A loop arginine stands out in this site on a DUF3088 family protein from Pseudomonadota: in the starting nanobody complex, it pairs with a CDR3 aspartate while lying against a framework phenylalanine. All structures here are predicted, and each effect comes from comparing computed interface scores, not from measurement.

Target sequence: MTQKPVTKDTLFVLDPHNHIVDESPRFCPPCAMVTGYLHYYPEVAKQLDVITVSPVRPRRQIIEQIGEENQGSPVLILADESTVPDDIDVQLFDGRRFINESRAILKYLGQTYHAGLPL

Starting nanobody: QVQLQESGGGLVQAGGSLRLSCAGSGRTSSIYSVAWFRQAPGKEREFVSSIEWETGVAVYRDSVKGRFTIARDNAANAVYLQMNSLKPEDTAVYYCAAGLAYDSYQYWGQGTQVTVSS

Predicted complex (target, then binder):
């Protein structure tokens, strides 16, 4: 099976409207953190493919890229040509690189796209 | 860092029950999801169940729905997996995992063996 190239950094975030607990919508706070960052820095948002996924397993769009164990959110799948700073915790699945923690994602985005960095 | 320690594994007859425990360092604001995975000999590790820390919403692999229950004990800073109506195919090493994002797992325990005899 041949992997398709990833030509743009691709961010997956959870749909805040499809997770209902006790008749109230619930949202993913680490996803909101990254989404809020893109609101602060819309020029960074233009550099990404941003995809919203269901809170319900299976999240096939994520799984087909980085496997069943890594289908969480938020997750940033790195473009094949992206350079990653040494101080960013990057994960691997079959050679595909991704960042699966919100503060690490923000740090990568600020460094790579020359925007704000997290405190 | 977060460290996870599983306990409660063992040998049990088919149809029996076990309760697994996962104890962790106290970082409730840092952990969004906790899950159990299992790995049988010669097989890939597979998802069993997860729980969202703040909401208590649980997800189960189809083959364990109705037999297994995941629960959080906030006072004990622990997660439990109650396993009822056990079958030989549930035999595996069970791993606790915890994550700093939703259904994402950065910290793993060493595993506890569950063996179900017929």
């Amino acid at each position: 099976m041949t992997q398709k190239p990833v030509t743009k950094d691709t961010l997956f975030v959870l749909d805040p409207h499809n997770h209902i607990v006790d008749e109230s919508p619930r949202f993913c706070p680490p996803c909101a953190m990254v989404t809020g960052y893109l609101h602060y820095y819309p020029e960074v948002a233009k550099q990404l493919d941003v995809i919203t996924v269901s809170p319900v397993r299976p999240r096939r769009q994520i799984i087909e890229q980085i496997g069943e164990e890594n289908q969480g959110s938020p997750v940033l799948i790195l473009a094949d040509e992206s350079t990653v700073p040494d101080d960013i915790d990057v994960q691997l699945f079959d050679g595909r690189r991704f960042i699966n923690e919100s503060r690490a994602i923000l740090k990568y985005l600020g460094q790579t796209y020359h925007a704000g960095l997290p405190l | 860092q977060v460290q996870l320690q599983e306990s409660g594994g063992g040998l049990v007859q088919a149809g029996g029950s076990l309760r697994l425990s996962c104890a962790g360092s106290g970082r409730t604001s840092s952990i969004y999801s906790v899950a159990w995975f299992r790995q049988a000999p010669g097989k890939e590790r597979e998802f069993v169940s997860s729980i969202e820390w703040e909401t208590g919403v649980a997800v189960y692999r189809d083959s364990v729905k109705g037999r297994f229950t995941i629960a959080r004990d906030n006072a004990a800073n622990a997660v439990y997996l109650q396993m009822n109506s056990l079958k030989p195919e549930d035999t595996a090493v069970y791993y606790c995992a915890a994550g700093l994002a939703y259904d994402s797992y950065q910290y793993w325990g060493q595993g506890t063996q569950v063996t179900v005899s017929s």

Numbering runs sequentially along each chain, without an antibody scheme. That arginine is target R57, and its binder partners are D103 and F47. D103 also pairs with target R59, and the binder's backbone at 102 and 103 hydrogen-bonds to the target's at S73 and G72. Nearby, binder L100 rests on target E101, and binder S104 and Q106 reach target N100. CDR1 covers target P29 and P30, CDR2 meets target H19, V21 and R26, and framework R45 forms a salt bridge with target E69. Each step mutates the baseline, the best binder so far.

The first step makes D103E and Y105P in CDR3, and it scores far below the baseline. No reliable binding mode is predicted. Glutamate keeps the charge that pairs with target R57 and R59 but carries it farther out. Proline replaces a tyrosine that only grazes target R57 and E69, and it restricts the backbone. Either could disturb the loop.

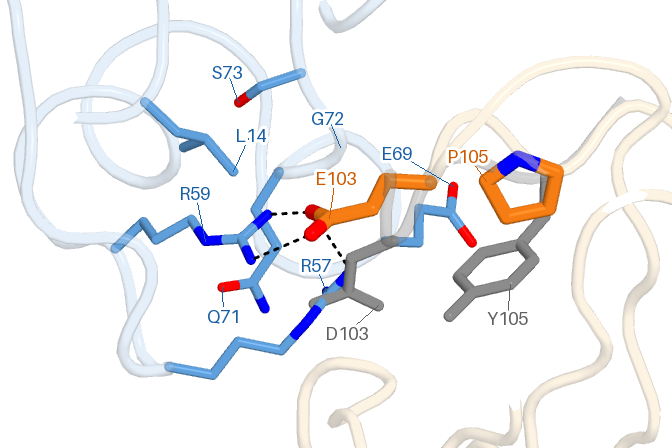
D103E and Y105P near target R57, R59 and E69, with old side chains gray, new ones orange and target residues blue. These views use one predicted model apiece and draw its polar contacts as dashes; the text follows the consensus of the predictions, so the two can differ.

L100F with D103I is computed to be strongly unfavorable, and the complex has no dependable placement. Isoleucine cannot form the aspartate's salt bridges to target R57 and R59, a plausible cause. Phenylalanine also brings a larger nonpolar group to target E101, so the cost cannot be divided between them.

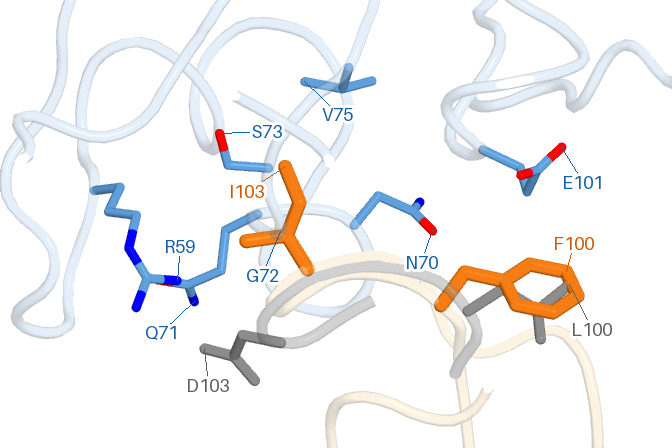
L100F and D103I, overlaid on the baseline pose, near target R59, G72 and E101.

The pair L100I and Y102N is predicted to bind much worse. The original tyrosine lies against target L14 and P55 and hydrogen-bonds to the P55 backbone. Asparagine is short and polar, a poor substitute against nonpolar surface, while isoleucine moves a branch closer to the backbone opposite target E101. The docking becomes too uncertain to show which matters.

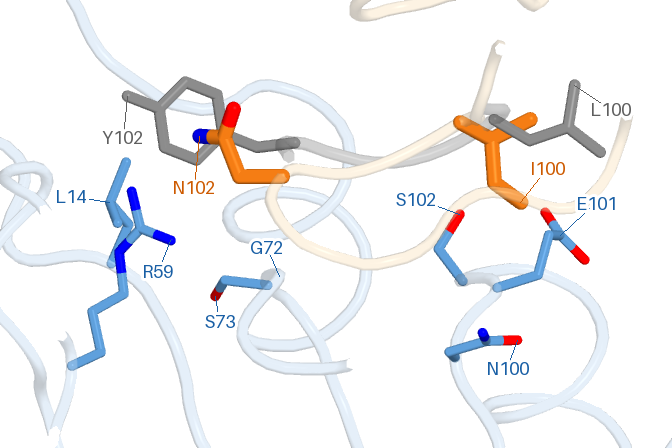
L100I and Y102N, overlaid on the baseline pose, near target L14, S73 and E101.

T55F in CDR2 with L100R in CDR3 scores above the baseline, and both are carried forward. Arginine lies against target E101 as leucine did, and its positive charge may suit that acidic neighbor, although no salt bridge appears. Phenylalanine gives up the threonine's contacts with target V21 and R26 and finds no stable partner. Binder Q106 settles against target N100, while binder E52 loses its hydrogen bond to target H19 and binder Y102 leaves target P55. The arginine is the easier explanation, but it is not tested alone.

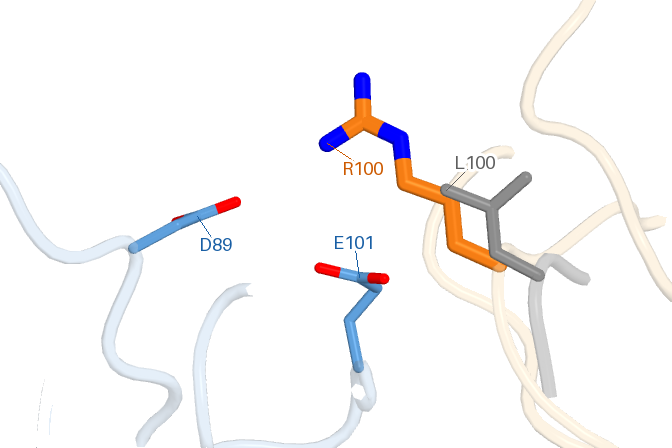
L100R beside target D89 and E101.

With Y102H and D103S, the design is far inferior by the score and its orientation is unresolved. Histidine offers target L14 a smaller, more polar ring than tyrosine, and serine removes the charge facing target R57 and R59. Both positions also form backbone hydrogen bonds with the target, so this step may unsettle that whole segment.

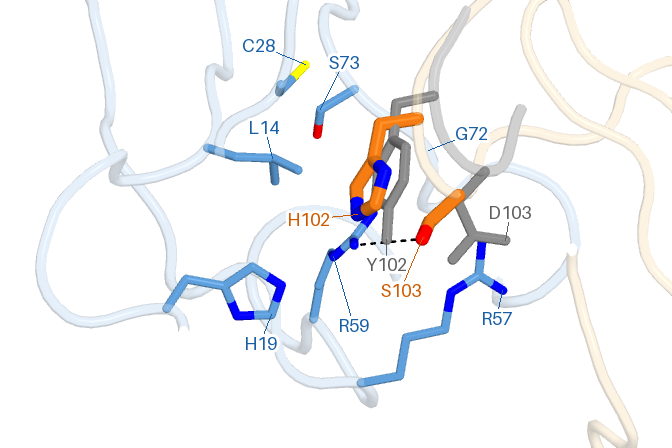
Y102H and D103S near target L14, R57, R59 and S73.

Y102N and S104L together are predicted to be highly deleterious, leaving no trustworthy complex. In the baseline, S104 sits against target G72 and hydrogen-bonds to the backbone of target N100. Leucine lacks the hydroxyl and needs more room. Asparagine at 102 is an equally reasonable suspect, since it removes the ring next to target L14.

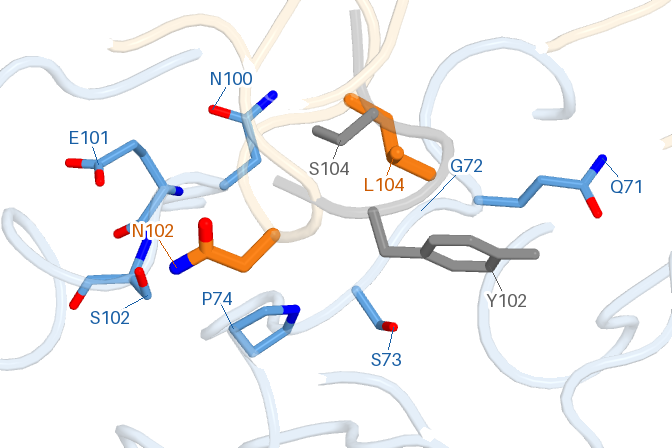
Y102N and S104L, overlaid on the baseline pose, near target G72, S73 and N100.

The next step, Y102F with S104R, scores below the baseline. The binder still docks, but in a shifted position. F102 lies on target C28, P29 and P30 instead of L14, and R104 hydrogen-bonds to the backbone of target G72, P74 and N100. Framework E44 gains a salt bridge to target R60. However, binder R45 loses its salt bridge to target E69, binder Y32 leaves target P30, and binder R100 leaves target E101. The new contacts apparently do not repay those displaced.

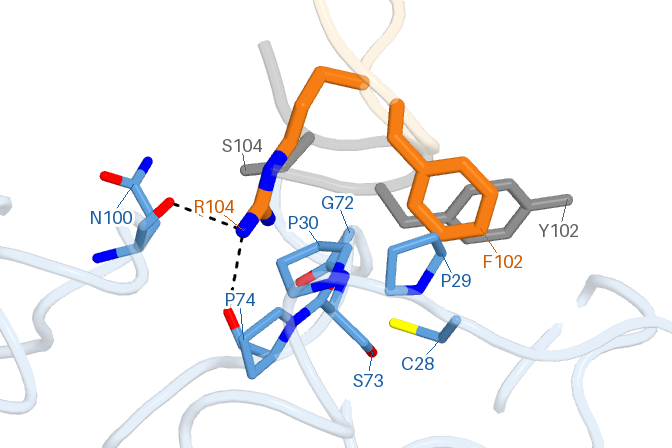
Y102F and S104R with target C28, P29, P30, G72, P74 and N100.

E54D in CDR2 and A101S in CDR3 are computed to be unfavorable. The binder again moves. D54 forms a salt bridge with the target's R103 where glutamate had no lasting partner, and S101 presses on target S73, which alanine only brushed. Other contacts appear, including a salt bridge from binder K65 to target D22. The shift costs binder R45 its pairing with target E69, binder F47 its contact with target R57, and binder D103 its backbone bond to target G72, which probably outweighs the gains.

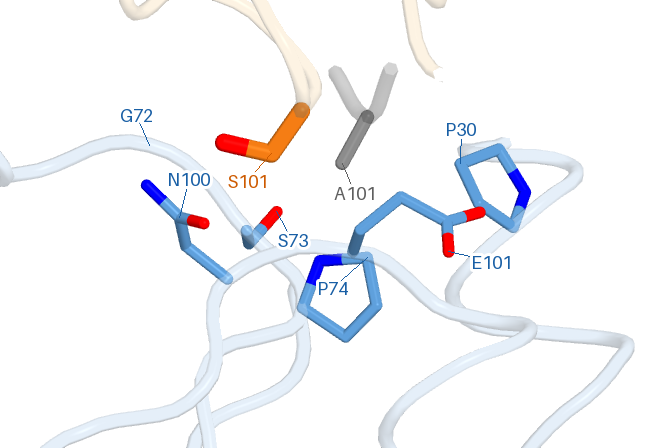
A101S among target P30, S73, P74 and N100.

Combining Y102L with S104I gives a design that scores far below the baseline, with no credible docking. Leucine keeps a nonpolar side chain at the position facing target L14. Isoleucine removes the hydroxyl directed at the target N100 backbone and adds branched bulk beside target G72. The latter looks more disruptive, though this step cannot separate them.

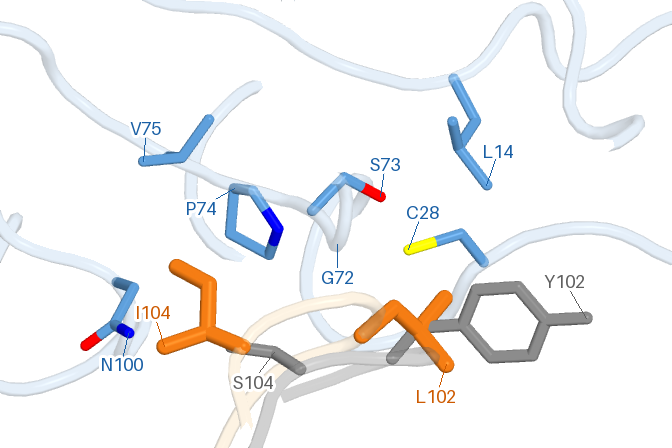
Y102L and S104I, overlaid on the baseline pose, near target L14, C28, G72 and N100.

For A101I with Y102G, the prediction is much worse binding and an undetermined pose. The alanine lies just within reach of target P30, S73, P74, N100 and E101, so isoleucine may be crowded there. Glycine removes the side chain against target L14 and loosens a backbone that hydrogen-bonds to target S73.

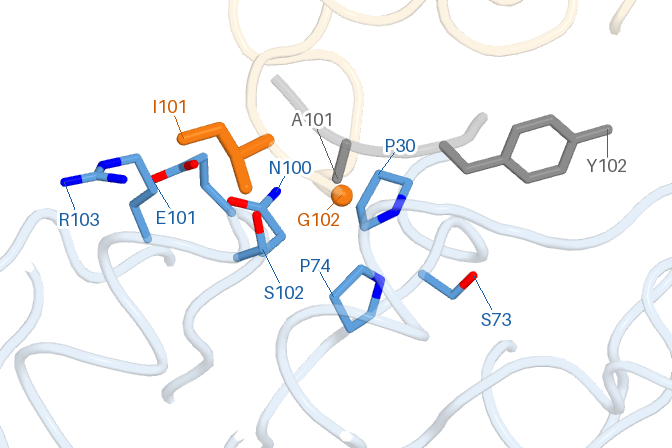
A101I and Y102G, overlaid on the baseline pose, near target P30, S73, P74 and E101.

V57I in CDR2 and Y105N in CDR3 prove strongly unfavorable by the score. The binder can no longer be placed with assurance, which the old contacts do little to explain. Isoleucine is only slightly larger than the valine resting on target V21 and R26, and Y105 hardly reaches target R57. One possibility is that the tyrosine supports the shape of CDR3 itself.

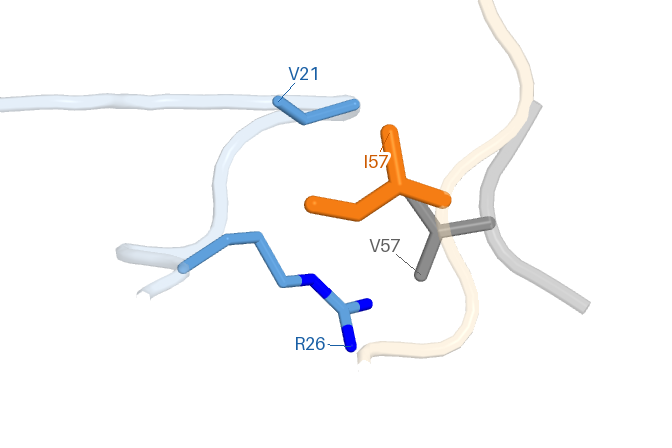
V57I, overlaid on the baseline pose, beside target V21 and R26.

R100K with Q106N, both in CDR3, is predicted to be beneficial, and this design becomes the baseline. Lysine keeps the positive charge and the contact with target E101. The shorter asparagine retains a hydrogen bond to the side chain of target N100 but gives up the glutamine's backbone bond and packing there. Binder S104 gains a hydrogen bond to that same target side chain. A better fit of polar groups around target N100 may be responsible, though neither mutation is isolated.

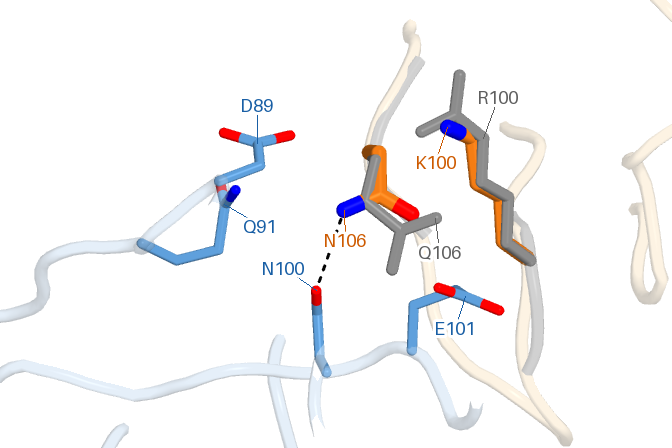
R100K and Q106N with target D89, Q91, N100 and E101.

Y32F in CDR1, paired with Y102R, is far inferior by the score and yields no settled complex. Phenylalanine keeps the ring that covers target P30 and drops only the hydroxyl. Arginine is the more drastic change, placing a charge by nonpolar target L14 and near target R59, so it is the likelier cause.

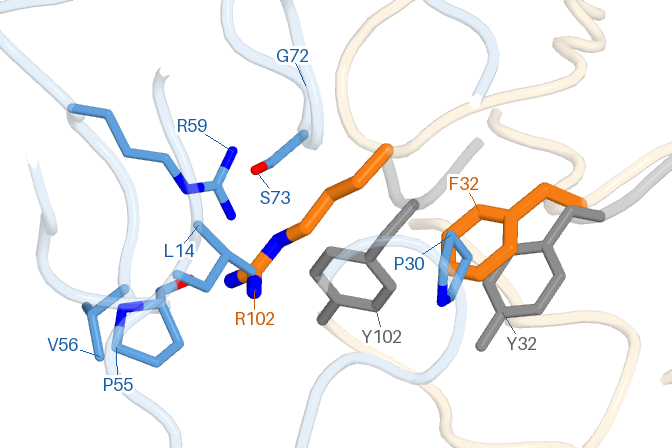
Y32F and Y102R, overlaid on the baseline pose, near target L14, P30 and R59.

D103L and Y105E are predicted to be severely deleterious, and the binding mode is again uncertain. Leucine cannot pair with target R57 and R59. Glutamate at 105, where tyrosine skims target R57 and E69, preserves the loop's net charge, but an acid two positions along is evidently not enough to rescue this design.

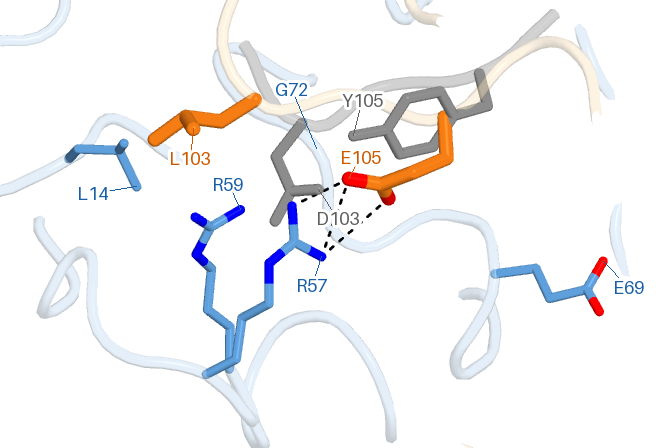
D103L and Y105E near target R57, R59 and E69.

A101S with N106Q scores below the baseline. Serine adds a hydrogen bond to the target S73 backbone, and glutamine keeps the one to target N100, so the contacts do not account for the decline. Burying a hydroxyl may cost more than its bond returns, or the longer amide may fit less well.

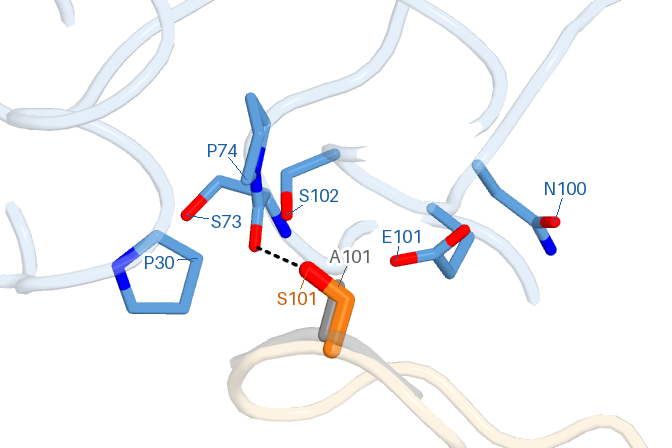
A101S near target S73, P74, N100 and E101.

The design carrying A101G and N106H is predicted to bind worse. Glycine keeps only a faint contact with target S73, losing the alanine's light contacts with target P74, N100 and E101. Histidine both hydrogen-bonds to target N100 and lies against it, while binder S104 trades its bond to that side chain for one to the target S73 backbone. Binder Y32 gains contact with target P29. A looser loop or the rearrangement around target N100 could explain the result.

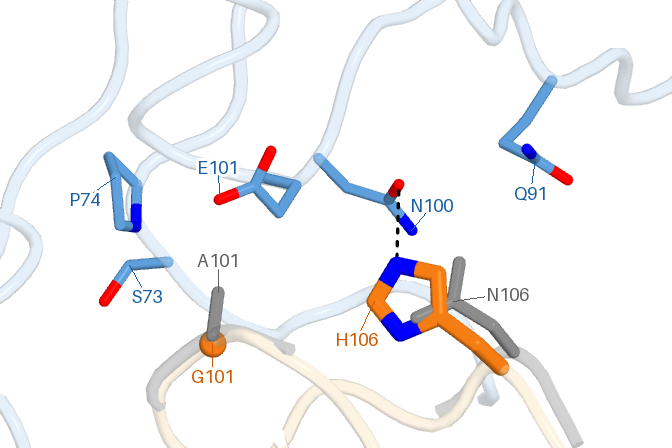
A101G and N106H with target S73, P74 and N100.

Y102N with N106Q is computed to be very unfavorable, with no convincing arrangement of the two chains. Glutamine at 106 has already appeared in docked designs, hydrogen-bonded to target N100. That points to asparagine at 102, which removes the nonpolar contact with target L14 and accompanies a large drop each time it is tried.

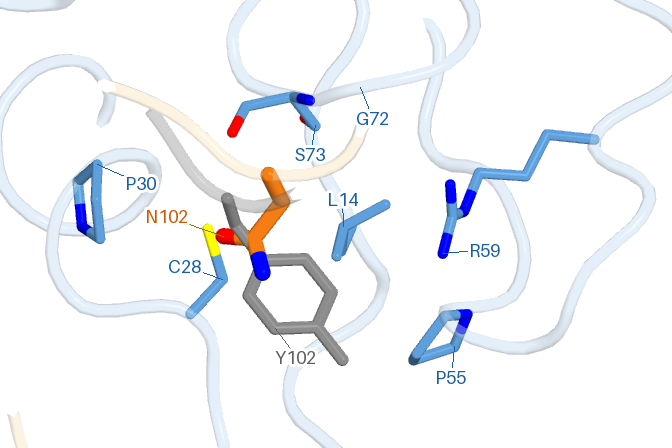
Y102N, overlaid on the baseline pose, near target L14, C28 and S73.

F55S with Y102L is superior by the score, and both mutations are kept. Leucine rests on target C28 rather than L14 and preserves the backbone hydrogen bond to target S73. Serine replaces a phenylalanine that had no stable target partner and just brushes target R26, which binder V57 no longer contacts. The gain could come from either position. Still, 102 clearly need not be aromatic, which suggests that S104I drove the earlier drop with Y102L, although the background differs.

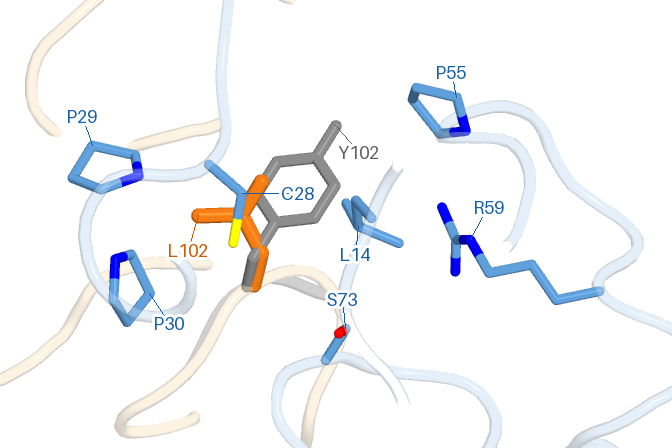
Y102L among target L14, C28, P29, P30 and S73.

This design is the best overall. It carries T55S, L100K, Y102L and Q106N, scores far above the starting nanobody, and has a confidently predicted interface.

Final nanobody: QVQLQESGGGLVQAGGSLRLSCAGSGRTSSIYSVAWFRQAPGKEREFVSSIEWESGVAVYRDSVKGRFTIARDNAANAVYLQMNSLKPEDTAVYYCAAGKALDSYNYWGQGTQVTVSS

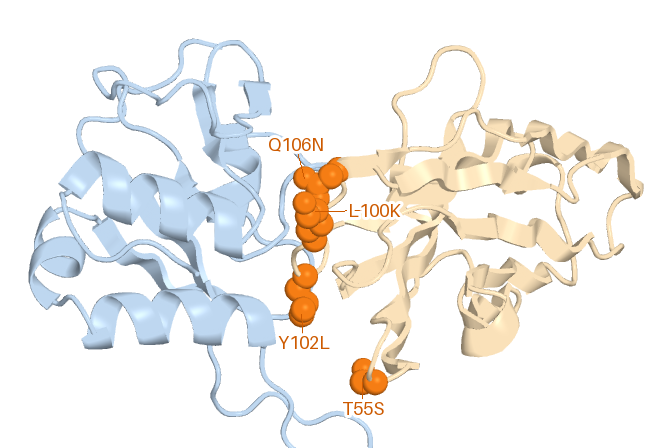
The final complex, with the target pale blue, the binder pale orange and side chains that differ from the start as orange spheres.

The predictions favor a binder whose CDR3 backbone hydrogen-bonds to target G72 and S73, with an aspartate at 103 pairing with target R57 and R59. Around that anchor, they favor a positive side chain at 100 beside target E101, alanine at 101, leucine at 102 against target C28, serine at 104, and asparagine at 106 bonded to target N100. Tyrosine also serves at 102. Outside CDR3, the favored pose keeps binder Y32 on target P30, binder V57 on target V21, binder F47 on target R57, and binder R45 and W108 at target E69.

The predictions disfavor replacing binder D103, even with glutamate, putting glycine, asparagine, histidine or arginine at 102, enlarging 104, or changing the size of 101. Binder Y105 is also best retained, despite its slight contact with the target. Extra polar contacts are not computed to help when they come with a shift that breaks the existing ones. Because every step changes two positions, these preferences are inferences, best supported where they recur with different partner mutations.